Tuning a helical minibinder against a Sutcliffiella immunoglobulin-like protein

The surface covered by the binder is a stretch of strands and loops where exposed methionines, an isoleucine and a proline lie among many acidic side chains. It belongs to a bacterial spore germination immunoglobulin-like domain-containing protein from Sutcliffiella, and the sequence may represent just one domain.

Target sequence: MFIYFLPYKISEMEVNDAALYSTTKIEVPAENNAFRDVSVEGAQGEYIVRGEARVFEAQFMYMVEDGHNILIDETPVMVAEGGPAWSPFEINISIDQEDLPKNGTLTLILFVRSAKDDSIINQYYVALEHFD

Starting binder, 79 residues: DFIELLRAAYAFIRSYRRARRRLRRRGNRRAVEILRAAFEEEMERAIERLARMADDADNPFYQRRLRRFLRTYRRVLDD

Predicted starting complex, target first:
């Protein structure tokens, strides 16, 4: 078992993920041809997010953050049909009460990684809950 | 299959992070070290299986998905 030599190959092909984790949360996607009809139900760490996705590999990614911490790291979602079709999705999000922010917004970020260079495209920001 | 094992690997990261946060809140650094070692050991076995499946299928989509996963795994370990 070994993982020590994989990072050097991966890093040569890596796109700028820092933008996703440090700055992309404040940018509004200019055009969003990948996600539509997104709705949120739930509260207090238990959320159901539904919508439709138009994604060419029948896969998109999501993460959850609160402006300070990443609570759920980048995770794939598979849909029934890839683009150009719109496919329904449902994401069930569970965050421990102890991990919920005391103040601010718990944000779900939906995004696509390019099949060509793995760059982050089509970001869509979803407010799960605002805490005062 | 490859996709099912990959999903399990992502779920394993989530479980590890939850356990690690709980231990860190209690200040139990030794338990965090033990948890990390066990996590790495099990994850290395899963990654080896994923790599073999991707190589055997000669499937660039599997290889790309594995590379993407490894970036997340590395980030979690360095956190």
């Amino acid at each position: 078992m070994f993982i020590y030599f994989l990072p050097y190959k991966i890093s040569e092909m890596e796109v700028n993920d820092a933008a996703l984790y440090s700055t992309t949360k404040i940018e509004v996607p200019a055009e969003n041809n990948a996600f539509r009809d997104v709705s949120v139900e739930g509260a207090q760490g238990e959320y159901i997010v539904r919508g439709e996705a138009r994604v060419f590999e029948a896969q998109f990614m999501y993460m959850v953050e609160d402006g300070h911490n990443i609570l759920i790291d980048e995770t794939p979602v598979m849909v029934a049909e890839g683009g150009p079709a719109w496919s329904p999705f449902e994401i069930n999000i569970s965050i421990d009460q102890e991990d919920l922010p005391k103040n601010g917004t718990l944000t779900l970020i939906l995004f696509v990684r390019s099949a060509k260079d793995d760059s982050i495209i089509n970001q869509y920001y979803v407010a799960l809950e605002h805490f005062d | 299959d490859f996709i099912e094992l990959l999903r399990a690997a992502y779920a394993f990261i989530r479980s590890y992070r939850r356990a690690r946060r709980r231990l860190r809140r209690r200040g139990n650094r030794r338990a965090v070290e033990i948890l990390r070692a066990a996590f790495e050991e099990e994850m290395e076995r899963a990654i080896e299986r994923l790599a073999r499946m991707a190589d055997d299928a000669d499937n660039p989509f599997y290889q790309r998905r594995l590379r993407r996963f490894l970036r997340t795994y590395r980030r979690v370990l360095d956190d």

All structures and binding outcomes here are computed, and none has been tested by experiment.

The binder touches the target with its first and third helices. Helix 1 runs from the target's M78 and P76 toward its acidic D96, E98 and D99, while helix 3 brings arginines to the target's E57, D118 and D17. Each variant makes two replacements in the incumbent, the best design so far, and is compared with it.

L70H+R75Q greatly reduces predicted binding. In the incumbent, L70 of helix 3 rests on the target's I10, and R75 forms a salt bridge with the target's D17 and lies against its Y21. The variant has no reliable bound structure, so its contacts are unknown. A more polar side chain at 70 or the missing charge at 75 could be responsible.

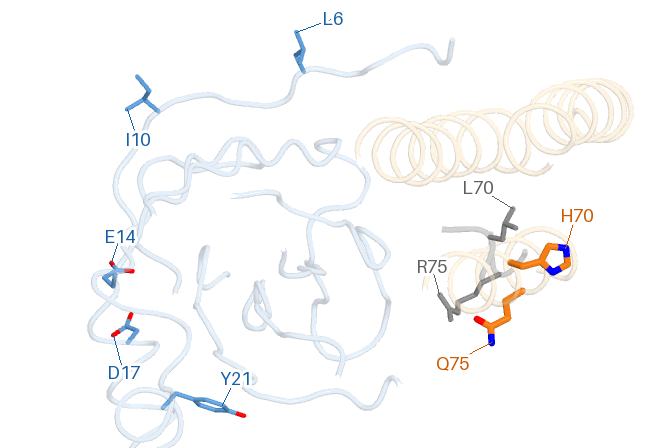
R75Q and L70H near target I10, D17 and Y21, with old side chains gray, new ones orange and target residues blue. Each close-up shows one of several predicted models, with close polar atoms joined by dashes; only those that persist from model to model count as bonds in the text.

R17I+R75D is predicted to bind less strongly than the incumbent. R17 in helix 1 hydrogen-bonds to the backbone of target I70 and pairs with target D73, neither of which isoleucine can do. Aspartate at 75 would put a negative charge near target D17. Both are plausible costs, though the variant cannot be placed with confidence.

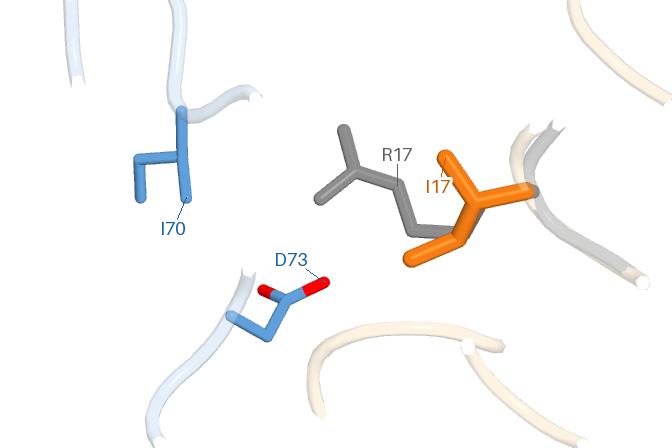
R17I, overlaid on the incumbent's pose, with target I70 and D73.

E44W+V76R is neutral with respect to predicted affinity. E44 in helix 2 only grazes target Y4, and V76 in helix 3 only grazes target D73. The binder docks differently, and neither new side chain finds a lasting partner. The starting design remains the incumbent.

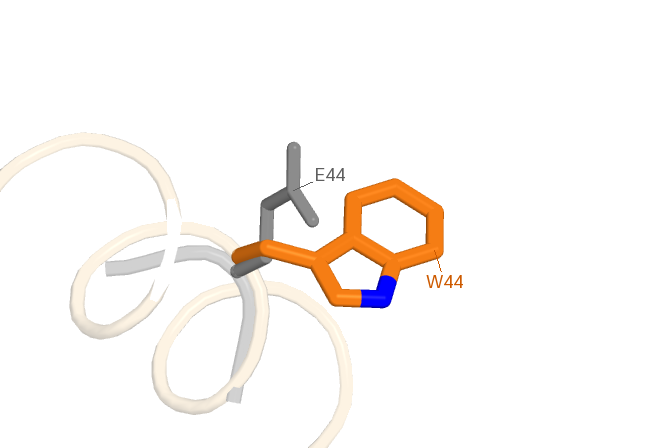
E44W, with the old binder overlaid on the new pose and no target residue near enough to draw.

With L6Y+E42V, the modelled complex strengthens. L6 in helix 1 has no regular contact, whereas Y6 hydrogen-bonds to target Q59 and packs against target P76 and M78. Tyrosine suits such a spot, offering a ring to the nonpolar residues and a hydroxyl to the amide. The pose shifts, and binder R68 gains a salt bridge to target E57. Position 42 in helix 2 has no steady contact before or after, so Y6 is the likelier contributor, although it is not tested alone. Both replacements are carried forward.

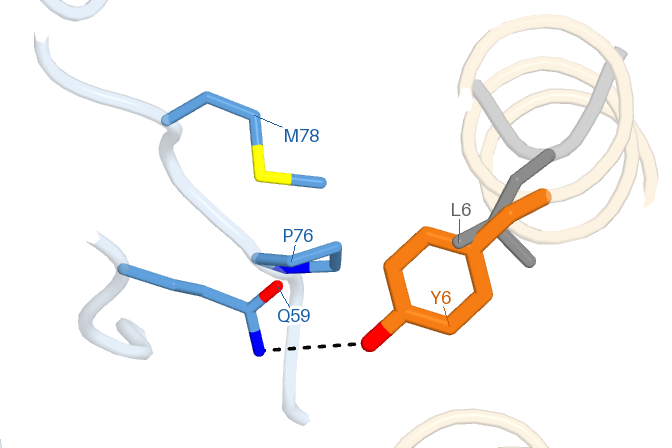
L6Y with target Q59, P76 and M78.

Predicted binding after E44F+Q63T is much weaker. Neither E44 in helix 2 nor Q63 in helix 3 holds the target in the incumbent, yet the variant finds no dependable pose. The contacts do not explain this result.

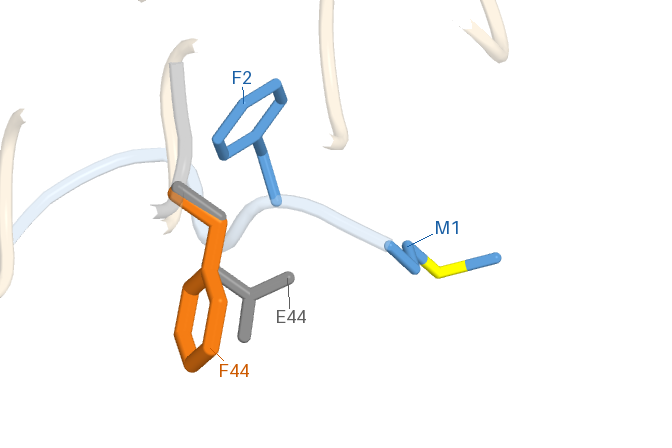
E44F, overlaid on the incumbent's pose, with target M1 and F2.

R64K+D78E sharply reduces computed binding. R64 in helix 3 forms a salt bridge with target E57 and leans on target A115, while D78, near the end of that helix, has no steady partner. Lysine keeps the charge but lacks arginine's flat, multi-donor guanidinium group, which may matter here. With no trustworthy structure and a second replacement present, that remains an inference.

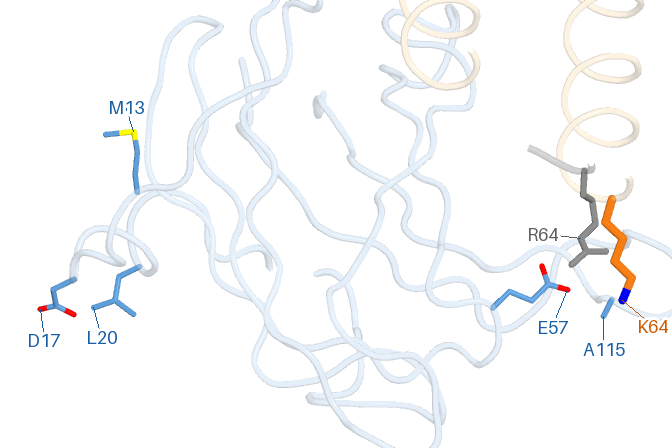
R64K with target residues including E57 and A115.

The R67K+R74E variant is expected to bind less strongly than the incumbent. In helix 3, R67 pairs with target D118, but K67 keeps no steady contact. The pose shifts, and binder R68 loses a hydrogen bond to the backbone of target R113. Position 74 has no lasting contact in either form, although reversing its charge could weaken the general attraction to an acidic target.

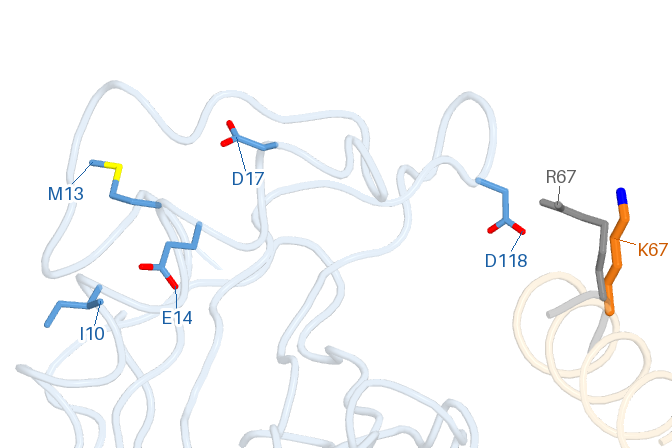
R67K with target M13, E14, D17 and D118.

R14Y+R64W greatly lowers predicted affinity. It removes the hydrogen bond from R14 in helix 1 to the backbone of target S94, along with the salt bridge from R64 to target E57. No convincing pose emerges. Both lysine and tryptophan at 64 now accompany large losses, which suggests a preference for arginine there, though neither is isolated.

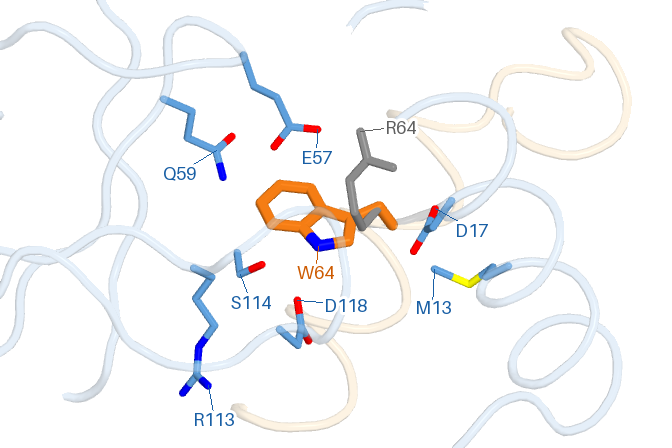
R64W, overlaid on the incumbent's pose, with target E57, Q59, R113 and D118.

With R25Y+L70V, the predicted complex weakens greatly. R25, at the far end of helix 1, lies against target E98 and pairs with target D99, a setting better suited to a cation than to tyrosine. L70 now rests on target F5, and valine is shorter and less favorable in a helix. The variant's placement is too uncertain to separate these explanations.

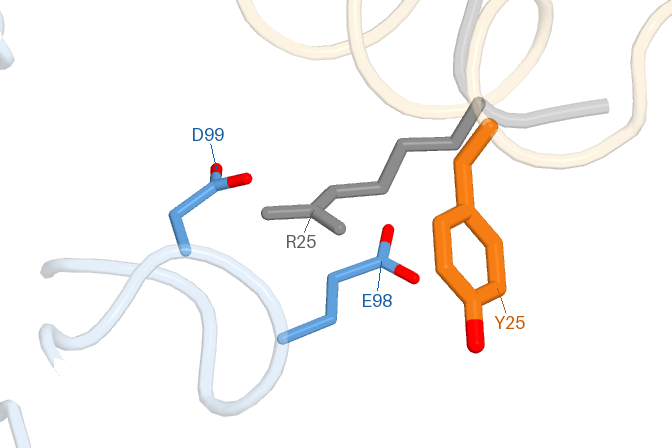
R25Y, overlaid on the incumbent's pose, with target E98 and D99.

Computed binding after R67W+L70Y is far weaker. Two bulky rings on helix 3 replace the salt bridge from R67 to target D118 and the leucine that touches target F5. Crowding or lost charge could account for the absence of a well-defined complex. Histidine, valine and tyrosine at 70 have all fared badly, always alongside the loss of an arginine.

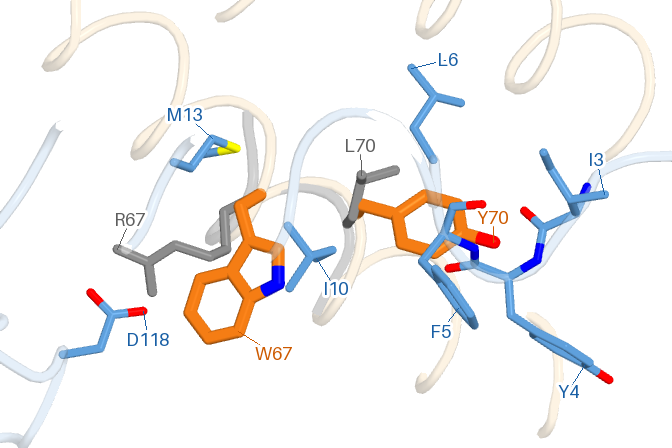
R67W and L70Y, overlaid on the incumbent's pose, with target F5, I10, M13 and D118.

R14I+F61R greatly improves predicted binding. I14 gives up the hydrogen bond to the backbone of target S94 and instead packs against target I72 and T75, both good partners for a compact nonpolar side chain. In helix 3, F61 merely lies against target E57, while R61 keeps that contact and adds a salt bridge. Each replacement seems to match its neighbors better, and the credit cannot be divided.

The pose also shifts. Binder R17 and R68 gain hydrogen bonds to the backbones of target L71 and S114, respectively, and binder R75 pairs with target D73. In exchange, R17 loses its salt bridge to D73, R67 loses its own to D118, and Y6 leaves target M78. This variant becomes the incumbent.

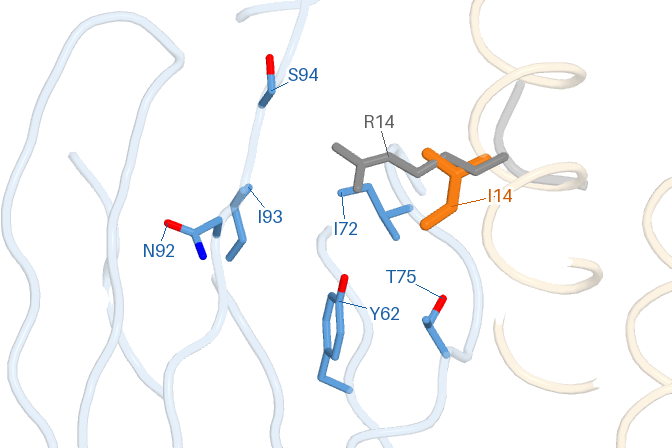
R14I with target Y62, I72, T75 and S94.

Y6D+R75Q is predicted to bind far less strongly than the incumbent. Aspartate cannot reproduce the tyrosine's ring packing on target Q59 and P76, and glutamine gives up the salt bridges that R75 now makes with target E14 and D73. The bound arrangement is unresolved. Every variant that removes R75 has lost ground, even though its acidic partners change with the pose.

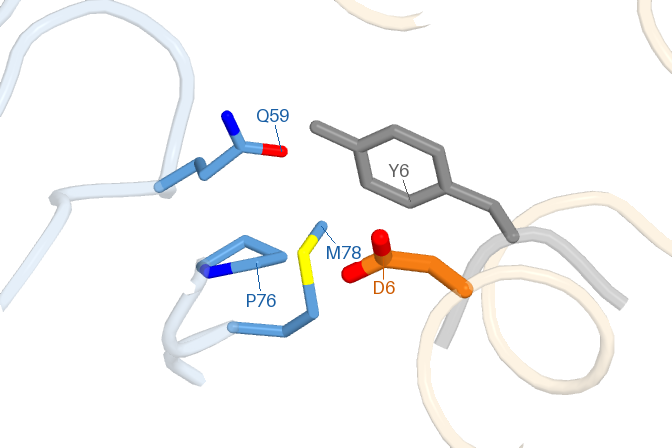
Y6D, overlaid on the incumbent's pose, with target Q59, P76 and M78.

R7L+R65M enhances predicted affinity. R7 in helix 1 touches only target M78, whereas L7 covers both P76 and M78, a natural setting for leucine. In helix 3, M65 just brushes target Q59, giving up the hydrogen bonds of R65 to Q59 and to the backbone of target E57. As the pose shifts, binder R61 takes over a bond to that backbone, and binder R18 settles against target S94. Binder R68 gains packing on target M61 but loses packing on D118 and its backbone bonds to R113 and S114. The gain may come from the leucine or from this wider rearrangement, and both replacements are kept.

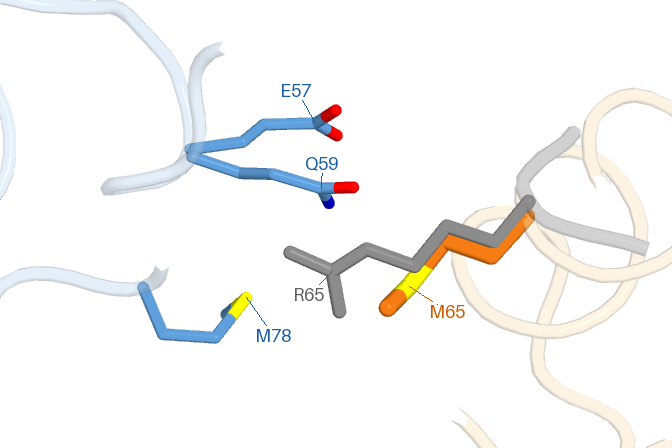
R65M with target E57, Q59 and M78.

With Y10F+R17S, the modelled complex becomes much weaker. Y10 in helix 1 packs on target T75 and P76, and phenylalanine keeps the ring while dropping the hydroxyl. Serine is probably too short to reach the backbones of target I70 and L71, as R17 does. That looks the larger loss, but with no reliable pose a role for the hydroxyl cannot be excluded.

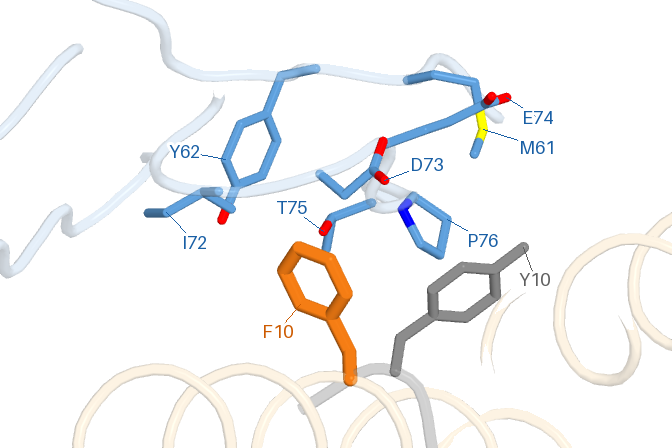
Y10F, overlaid on the incumbent's pose, with target M61, Y62, T75 and P76.

Predicted binding after Y6Q+I14N is weaker. Q6 scarcely reaches target Q59 and P76, and the tyrosine's hydrogen bond is gone. N14 still touches target I72 and adds hydrogen bonds to target T75 and the backbone of D73. Binder Y10 and R17 gain packing on target M61 and I70, respectively, but binder R18 loses its hold on target S94 and D96. New hydrogen bonds need not mean a net gain, partly because polar groups must shed water to form them.

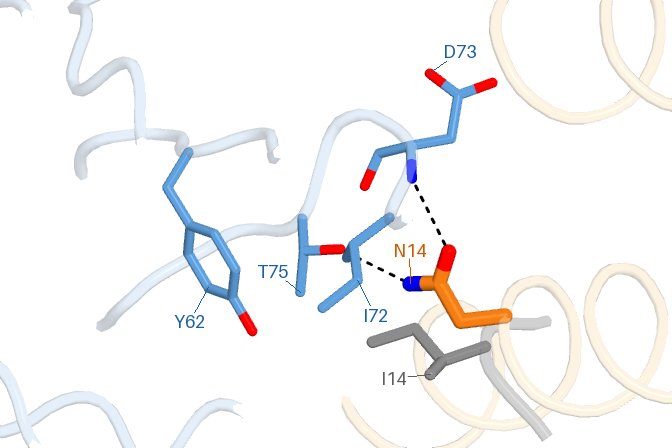
I14N with target Y62, I72, D73 and T75.

I3V+L7K does essentially nothing to predicted binding. V3 packs on target M78 just as I3 does, and K7 keeps M78, presumably through its hydrocarbon stem, while losing target P76. Binder R18 also stops packing on target S94. This end of helix 1 appears tolerant, which argues against leucine being essential at 7. The incumbent stays.

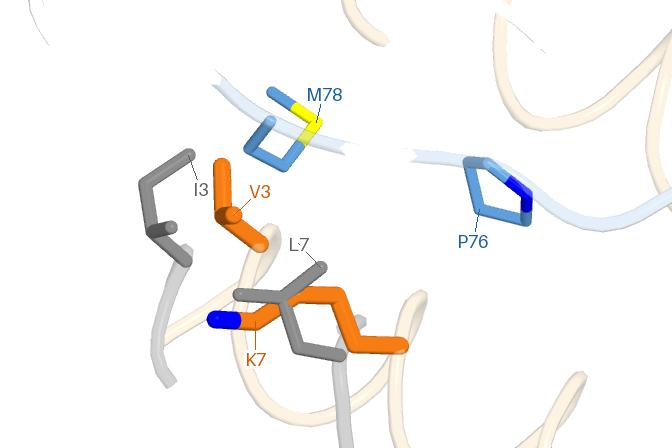
L7K and I3V with target P76 and M78.

Y6V+R68D is expected to bind much less strongly than the incumbent. Valine lacks the reach and hydroxyl that Y6 offers to target Q59 and P76. R68 in helix 3 lies across target M61 and R113 and pairs with target D118. Aspartate would remove the like-charge contact with R113, but it is too short for the same packing and could repel D118. No credible pose is found to check this.

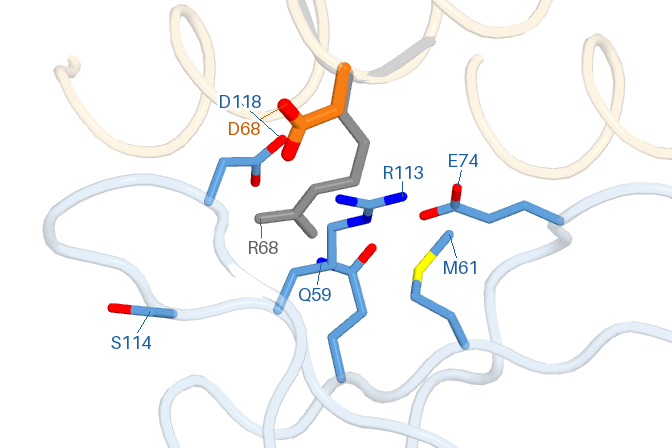
R68D, overlaid on the incumbent's pose, with target M61, R113 and D118.

The best design overall carries L6Y+R7L+R14I+E42V+F61R+R65M. It is predicted to bind far better than the start, with a confidently modelled interface.

Final binder: DFIELYLAAYAFIISYRRARRRLRRRGNRRAVEILRAAFEEVMERAIERLARMADDADNPRYQRMLRRFLRTYRRVLDD

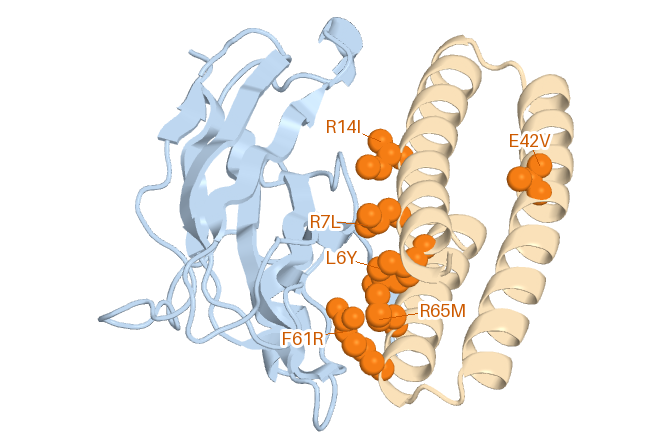
The final complex, with the target pale blue, the binder pale orange and side chains that differ from the start as orange spheres.

The predictions favor a nonpolar and aromatic face on helix 1, with arginines around it. Binder Y6 and Y10 cover target Q59, T75 and P76, and I14 meets target I72 and T75. Positions 3 and 7 cover target M78 and allow some variation. Further along, binder R17 and R21 donate hydrogen bonds to the backbone at target I70 and L71, while R18, R21, R22 and R25 engage the acidic D96, E98 and D99. On helix 3, the favored arrangement puts R61 and R64 at target E57, R68 and R71 at target D118, and R75 at target Y21, D73 and E74.

The modelled outcomes argue against replacing Y6 with a smaller residue, removing the arginines at 17, 25, 64, 68 or 75, or placing acids opposite the target's acids. Even lysine may not stand in for arginine, and L70 is safest left alone. Arginine is not preferred everywhere, since the improved designs give it up at 7, 14 and 65. Because the replacements all come in pairs, these preferences are inferences, firmest where several variants agree.